Computed effects of substitutions in a nanobody against a bacterial acylphosphatase

The target is a bacterial acylphosphatase, a small enzyme that hydrolyses acyl phosphates; the sequence shown may be one domain of a longer protein. The binder is a nanobody of 117 residues. Every structure and every outcome described here comes from a structure prediction model, and no assay has tested any of them. Residues are numbered sequentially along each chain as shown.

Target sequence: MKLAEILVTGKVQGVWFRDFVKKNADVLNINGWVKNNNNGTVSITVEGKEKEIDRLIDKIKIGSLLSKVENVEVNWQPCFNKYNSFKIIR

Starting nanobody: QVQLQESGGGLVQAGGSLRLSCKASGILLRNNVVTWYRQAPGKERELVALITRRGATRTVDSVKGRFTISRDNVQNTVYLEMNNLKPEDTAVYYCNAHHYIRDIEYWGQGTQVTVSS

The site on the target is mostly a surface of strands, with a short loop at N38 and N39. It mixes three characters: acidic residues (E5, E70, E73), nonpolar ones (I6, L7, W33, I44), and polar or basic ones (T9, N37, N71, N75, K11, K35). In the starting model, the binder's CDR1 residue T35 and framework residue L47 lie against the target's N39, as does L50 of CDR2. Further along CDR2, T52 and R54 meet E73, A56 rests on N71, and R58 forms a salt bridge with E70. From CDR3, H98 reaches N37, Y100 covers L7, I101 sits on E5, and D103 pairs with K35. The starting nanobody is the first current lead, and each round is compared with the lead at that point.

Round 1 makes the substitution Y100G in CDR3. In the lead, Y100 lays its aromatic ring against the target's L7. Y100G is predicted to impair binding by a large margin, and the lead is unchanged. The model does not place G100 reliably against the target. A likely reason is that glycine has no side chain with which to cover L7.

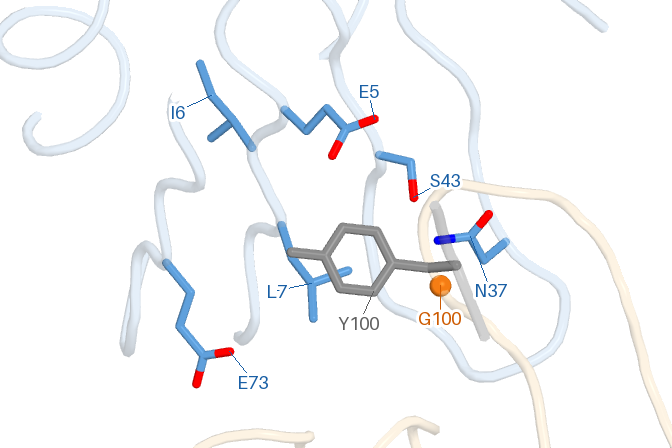
Close-up of Y100G, with the old side chain in gray, the new residue in orange and target residues including E5, L7 and S43 in blue. Throughout, dashed lines are the polar contacts of just the one model drawn; a bond that most other predictions lack is treated as absent in the text.

Round 2 turns to CDR2 with R58L. The arginine lies over the target's T9 and G10 and forms a salt bridge with E70. Replacing it is predicted to leave binding about where it was, so the starting nanobody stays in the lead. L58 keeps only a marginal contact with G10. The contacts alone would suggest a loss, and they do not explain why none is predicted.

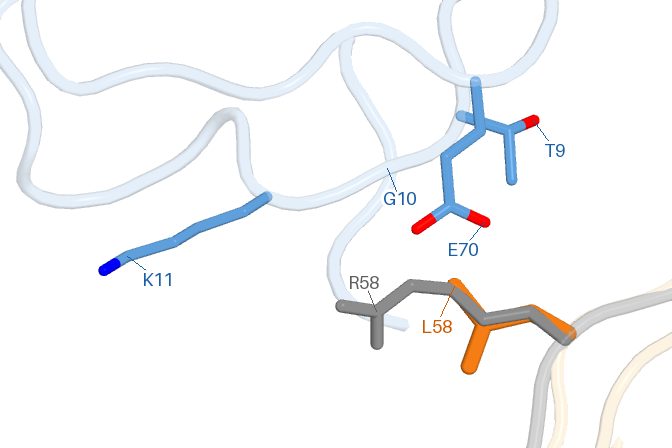
Close-up of R58L, with target residues T9, G10, K11 and E70.

Round 3 tests A56L, also in CDR2, where the small alanine rests on the target's N71. The substitution is predicted to impair binding, and the drop is large; the lead does not change. L56 has no dependable position in the model. Leucine is bulkier than alanine yet brings no polar group to a neighborhood that includes N71, which may be why the exchange is unfavorable.

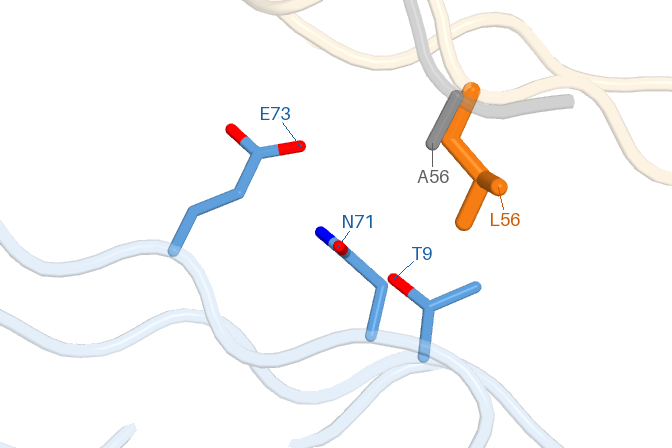
Close-up of A56L, with target residues T9, N71 and E73.

Round 4 combines two CDR2 substitutions, T52H and A56H. T52 touches the target's L7 and E73 and hydrogen-bonds to E73, while A56 lies on N71. Together the two histidines are predicted to impair binding severely, and the pair is not carried forward. Neither new side chain is positioned with confidence. Losing the small, hydrogen-bonding threonine may contribute, but the round cannot separate one substitution from the other.

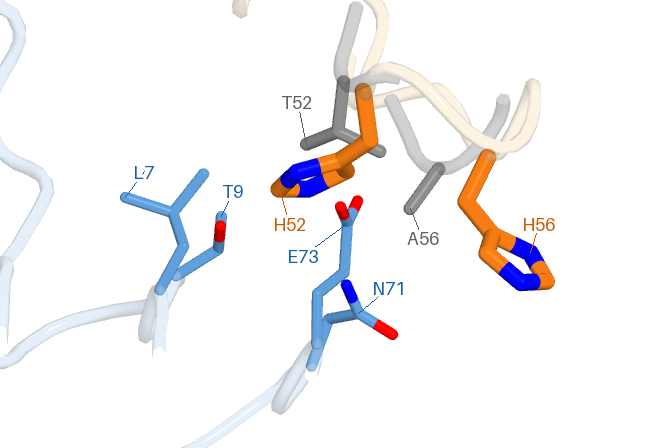
Close-up of T52H and A56H, with target residues L7, T9, N71 and E73.

Round 5 moves to CDR1 with V33E. V33 makes only slight contact with the target's L7 and N39. The glutamate is predicted to impair binding greatly, leaving the lead as it was. The model gives no trustworthy placement for E33. The probable problem is a negative charge set beside nonpolar L7, where valine had been an easy neighbor.

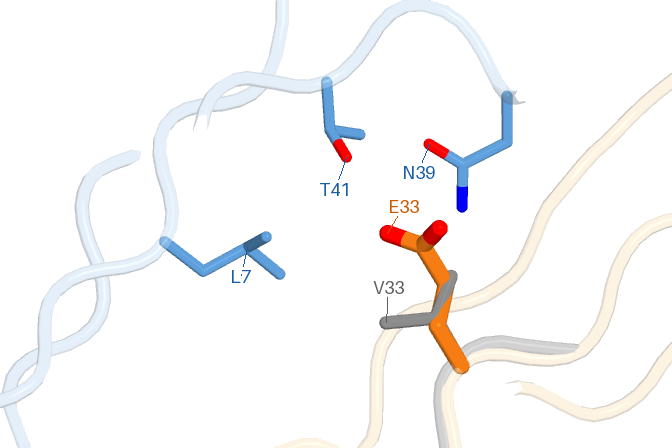
Close-up of V33E, with the variant laid onto the earlier design's pose and target residues L7, N39 and T41.

Round 6 returns to position 58 with R58K. The arginine being replaced still covers T9 and G10 and pairs with E70 on the target. Lysine is predicted to impair binding, by a plain rather than a large amount, and R58 is retained. K58 is not confidently located. Since lysine carries the same positive charge as arginine, charge does not account for the result, and the contacts offer no clear alternative.

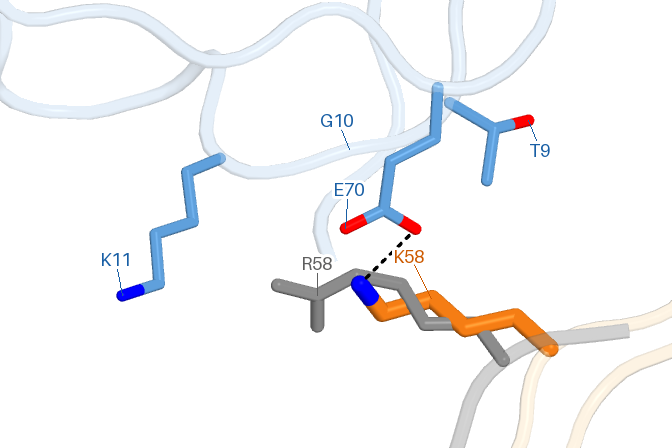
Close-up of R58K, with target residues T9, G10, K11 and E70.

Round 7 introduces I101H in CDR3, where the isoleucine sits against the target's E5. This substitution is predicted to improve binding clearly, and the nanobody carrying H101 becomes the current lead. H101 stays on E5 and adds a hydrogen bond to it, while Y100 gives up its contact with L7. A polar side chain able to hydrogen-bond with an acidic neighbor is a plausible source of the gain.

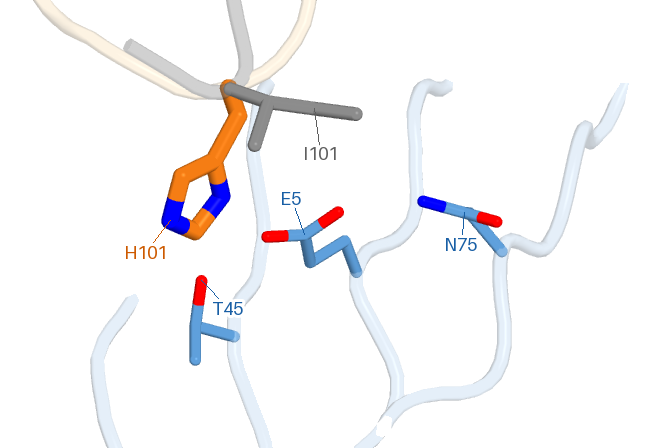
Close-up of I101H, with target residues E5, T45 and N75.

Round 8 places a tyrosine at position 56, A56Y, in the lead that carries H101. As before, the alanine contributes only a contact with the target's N71. The new side chain is predicted to improve binding, again clearly, and A56Y joins I101H in the current lead. Y56 spreads over T9, E70 and N71 and hydrogen-bonds to E70, and the neighboring R58 regains contact with T9. Tyrosine probably suits this spot because it combines a broad aromatic surface with a polar hydroxyl.

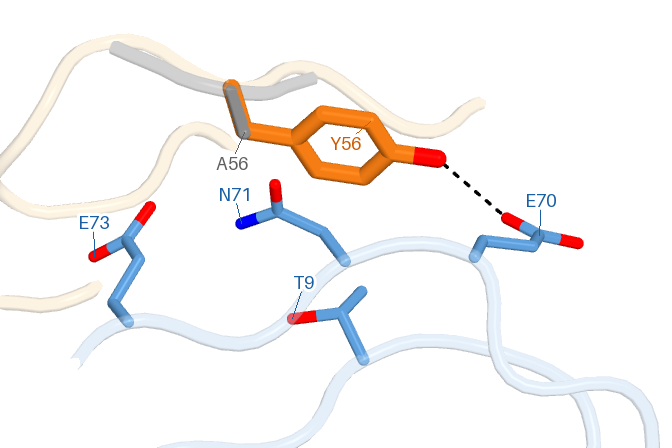
Close-up of A56Y, with target residues T9, E70, N71 and E73.

Round 9 pairs R54L in CDR2 with H101I in CDR3, the latter restoring the original isoleucine. In the lead, R54 lies on the target's E73 and its side chain hydrogen-bonds to the backbone of V74, while H101 touches E5 and T45. The pair is predicted to improve binding, and both changes enter the current lead, which now differs from the starting nanobody by R54L and A56Y. L54 stays on E73, with its own backbone hydrogen-bonding to that residue. I101 reaches E5, W33 and S43, and Y100 gains contact with E5 and a backbone hydrogen bond to S43. Y37 loses a hydrogen bond to the backbone of N38. Isoleucine beside W33 is a reasonable nonpolar match, but the gain belongs to the pair and cannot be divided between them.

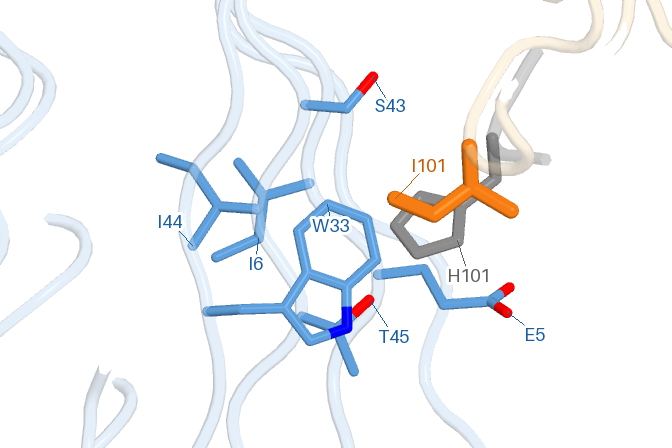
Close-up of H101I, with target residues E5, W33, S43 and T45.

Round 10 joins V33L in CDR1 to R53H in CDR2. V33 now rests on the target's L7, and R53 lies at the edge of E73 and N75. The combination is predicted to impair binding by a wide margin, so V33 and R53 both remain. Neither replacement is placed reliably. Leucine is nonpolar like valine but larger, so tight space near L7 is one possibility; the histidine could equally be responsible.

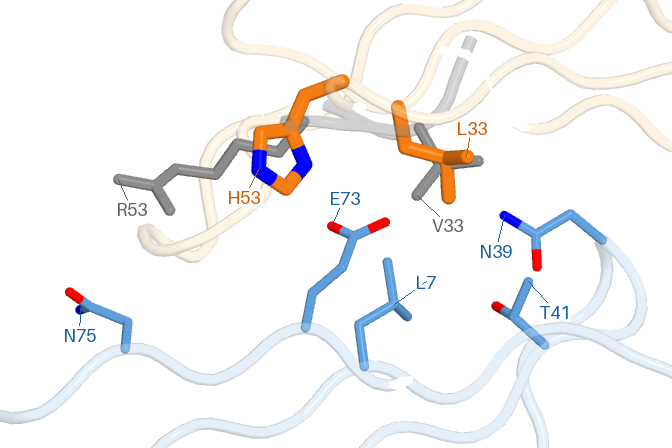
Close-up of R53H and V33L, with target residues L7, N39, E73 and N75.

Round 11 combines L50A in CDR2 with Y100F in CDR3. L50 has light contact with the target's T9, N39 and T41. Y100 lies on E5, hydrogen-bonds to E5 and N75, and makes a backbone hydrogen bond to S43. Together the substitutions are predicted to impair binding, plainly but not drastically, and the lead stands. A50 holds no lasting contact. F100 keeps the backbone bond to S43 and touches N75, but its hydrogen bonds to E5 and N75 are gone. Elsewhere, L47 leaves N39, Y56 no longer covers E70, and R58 leaves G10, while I101 gains I6. Both substitutions remove something, a nonpolar side chain in one case and a hydroxyl in the other, so the cause stays open.

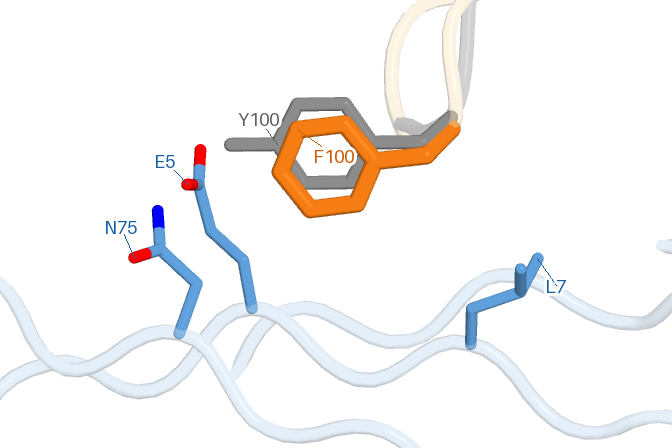
Close-up of Y100F, with target residues E5, L7 and N75.

Round 12 tries Y100W and D103N together in CDR3. Y100 has the contacts just described, and D103 lies on the target's K35 and forms a salt bridge with it. The pair is predicted to make no real difference to binding, and the lead is kept. W100 covers E5, I6, L7 and N75 and retains the backbone bond to S43, but not the hydrogen bonds to E5 and N75. N103 still touches K35 without the salt bridge. The wider aromatic surface may offset the lost polar contacts.

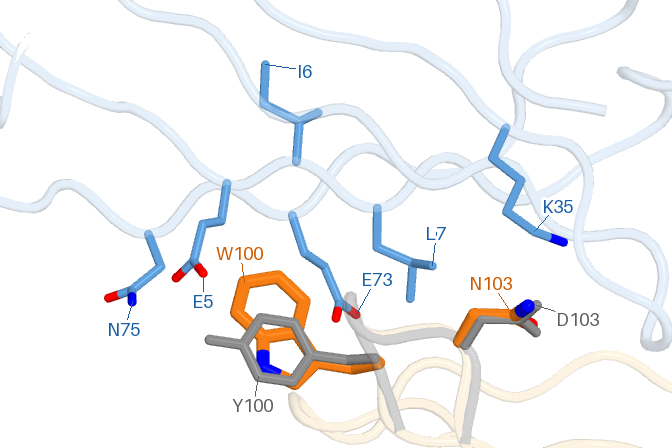
Close-up of Y100W and D103N, with target residues E5, L7, K35 and N75.

Round 13 makes D103N alone, removing the negative charge that faces the target's K35. Predicted binding is essentially unchanged, and D103 stays in the lead. N103 remains against K35, and the salt bridge disappears. The charge pair therefore seems to add little in this model, perhaps because the neutral side chain keeps the same neighbor.

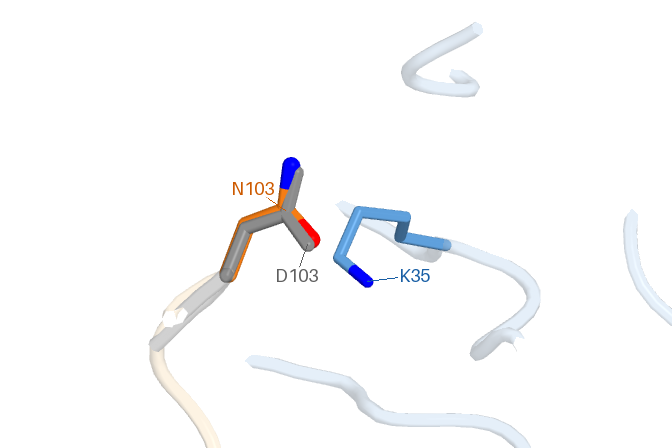
Close-up of D103N, with target residue K35.

Round 14 makes Y100W alone. The tyrosine it replaces hydrogen-bonds to the target's E5 and N75. Binding is predicted to hold level, and Y100 is kept. W100 lies on E5, L7 and N75, with the backbone bond to S43 intact and the hydrogen bonds to E5 and N75 absent. Added aromatic contact with L7 is a likely compensation.

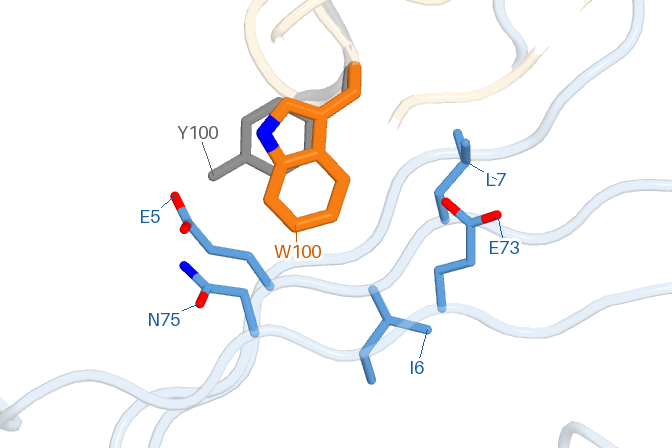
Close-up of Y100W, with target residues E5, L7 and N75.

Round 15 substitutes H98W in CDR3, where the histidine rests on the target's N37. The tryptophan is predicted to impair binding heavily, and H98 remains in the lead. W98 still touches N37. Around it, V33 and T52 come away from L7 and Y100 loses its hydrogen bond to E5, while L50 gains N39, Y100 gains L7 and I101 gains N75. Tryptophan's bulk may disturb its surroundings, though these mixed shifts do not fully explain so large a drop.

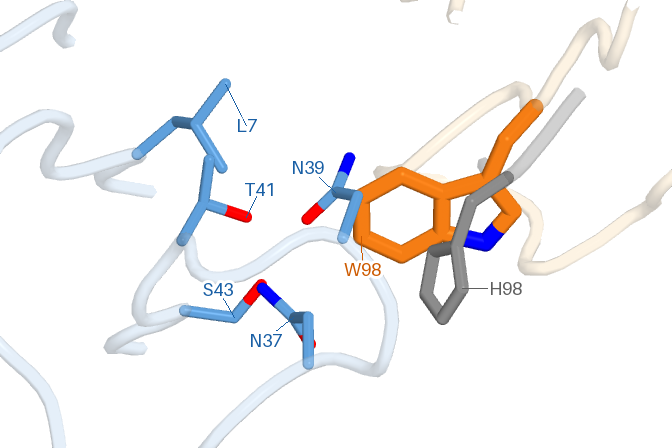
Close-up of H98W, with target residues L7, N37, N39 and S43.

Round 16 pairs L50V in CDR2 with I101F in CDR3. L50 contacts the target's T9, N39 and T41 lightly, and I101 sits on E5, W33 and S43. The two substitutions are predicted to impair binding strongly, and neither is adopted. Neither V50 nor F101 is placed with confidence. The larger phenylalanine may not fit where isoleucine does, but the shortened side chain at 50 could also matter.

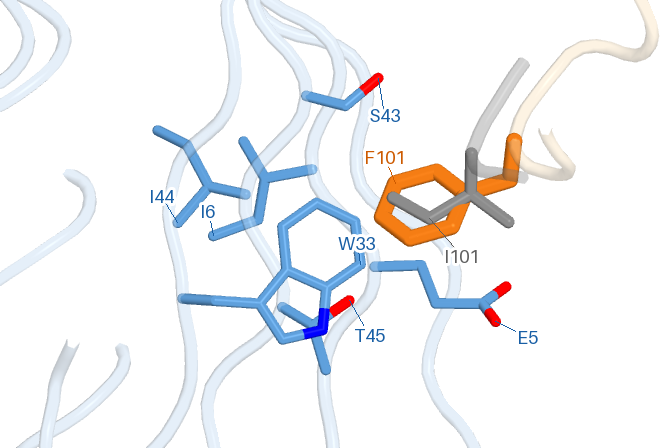
Close-up of I101F, with target residues E5, W33, S43 and T45.

The best design overall is the lead set in round 9, which carries R54L and A56Y relative to the starting nanobody. It is predicted to bind far better than that starting point, with a confidently modelled interface.

Final nanobody: QVQLQESGGGLVQAGGSLRLSCKASGILLRNNVVTWYRQAPGKERELVALITRLGYTRTVDSVKGRFTISRDNVQNTVYLEMNNLKPEDTAVYYCNAHHYIRDIEYWGQGTQVTVSS

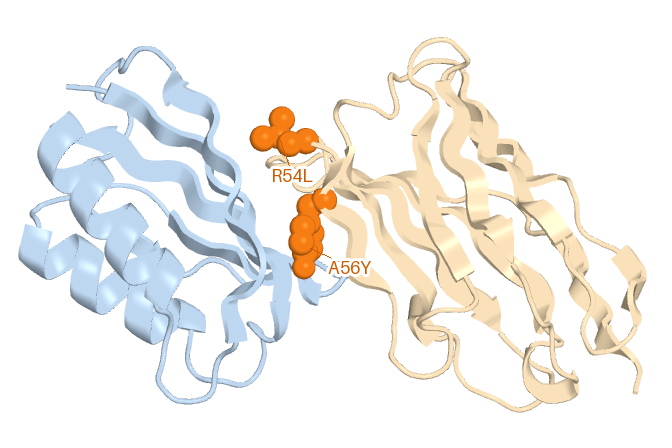
The whole final complex, with the target in pale blue, the binder in pale orange and the side chains that differ from the start as orange spheres.

For this target, the predictions favor a binder that matches nonpolar and polar patches separately. Position 56 gives the clearest lesson: tyrosine, which reaches T9, E70 and N71, is favored over alanine, whereas leucine is strongly disfavored, and histidine failed in company with T52H. Position 100 favors a large aromatic side chain near E5, L7 and N75; tyrosine and tryptophan are predicted to be equivalent, glycine is poor, and phenylalanine was seen only alongside L50A.

At position 101, histidine improved on isoleucine in the starting nanobody, yet isoleucine returned to advantage together with R54L, so the preference may depend on context. Phenylalanine there is doubtful, having been tested only with L50V. Leucine at 54 is supported only as part of that same favorable pair. Near L7, position 33 favors valine and should not carry a negative charge; leucine there remains unresolved because R53H came with it. Position 98 favors histidine beside N37 over bulky tryptophan.

Salt bridges deserve less trust than they might seem to. Losing the one between D103 and K35 costs nothing in the predictions, and R58L was neutral in the starting nanobody even though R58K was worse. The predictions thus favor keeping arginine at 58 over lysine, but not adding charge for its own sake. What they most consistently warn against is removing the aromatic side chain at 100, placing a charge beside L7, and adding bulk without checking that it suits its neighbors.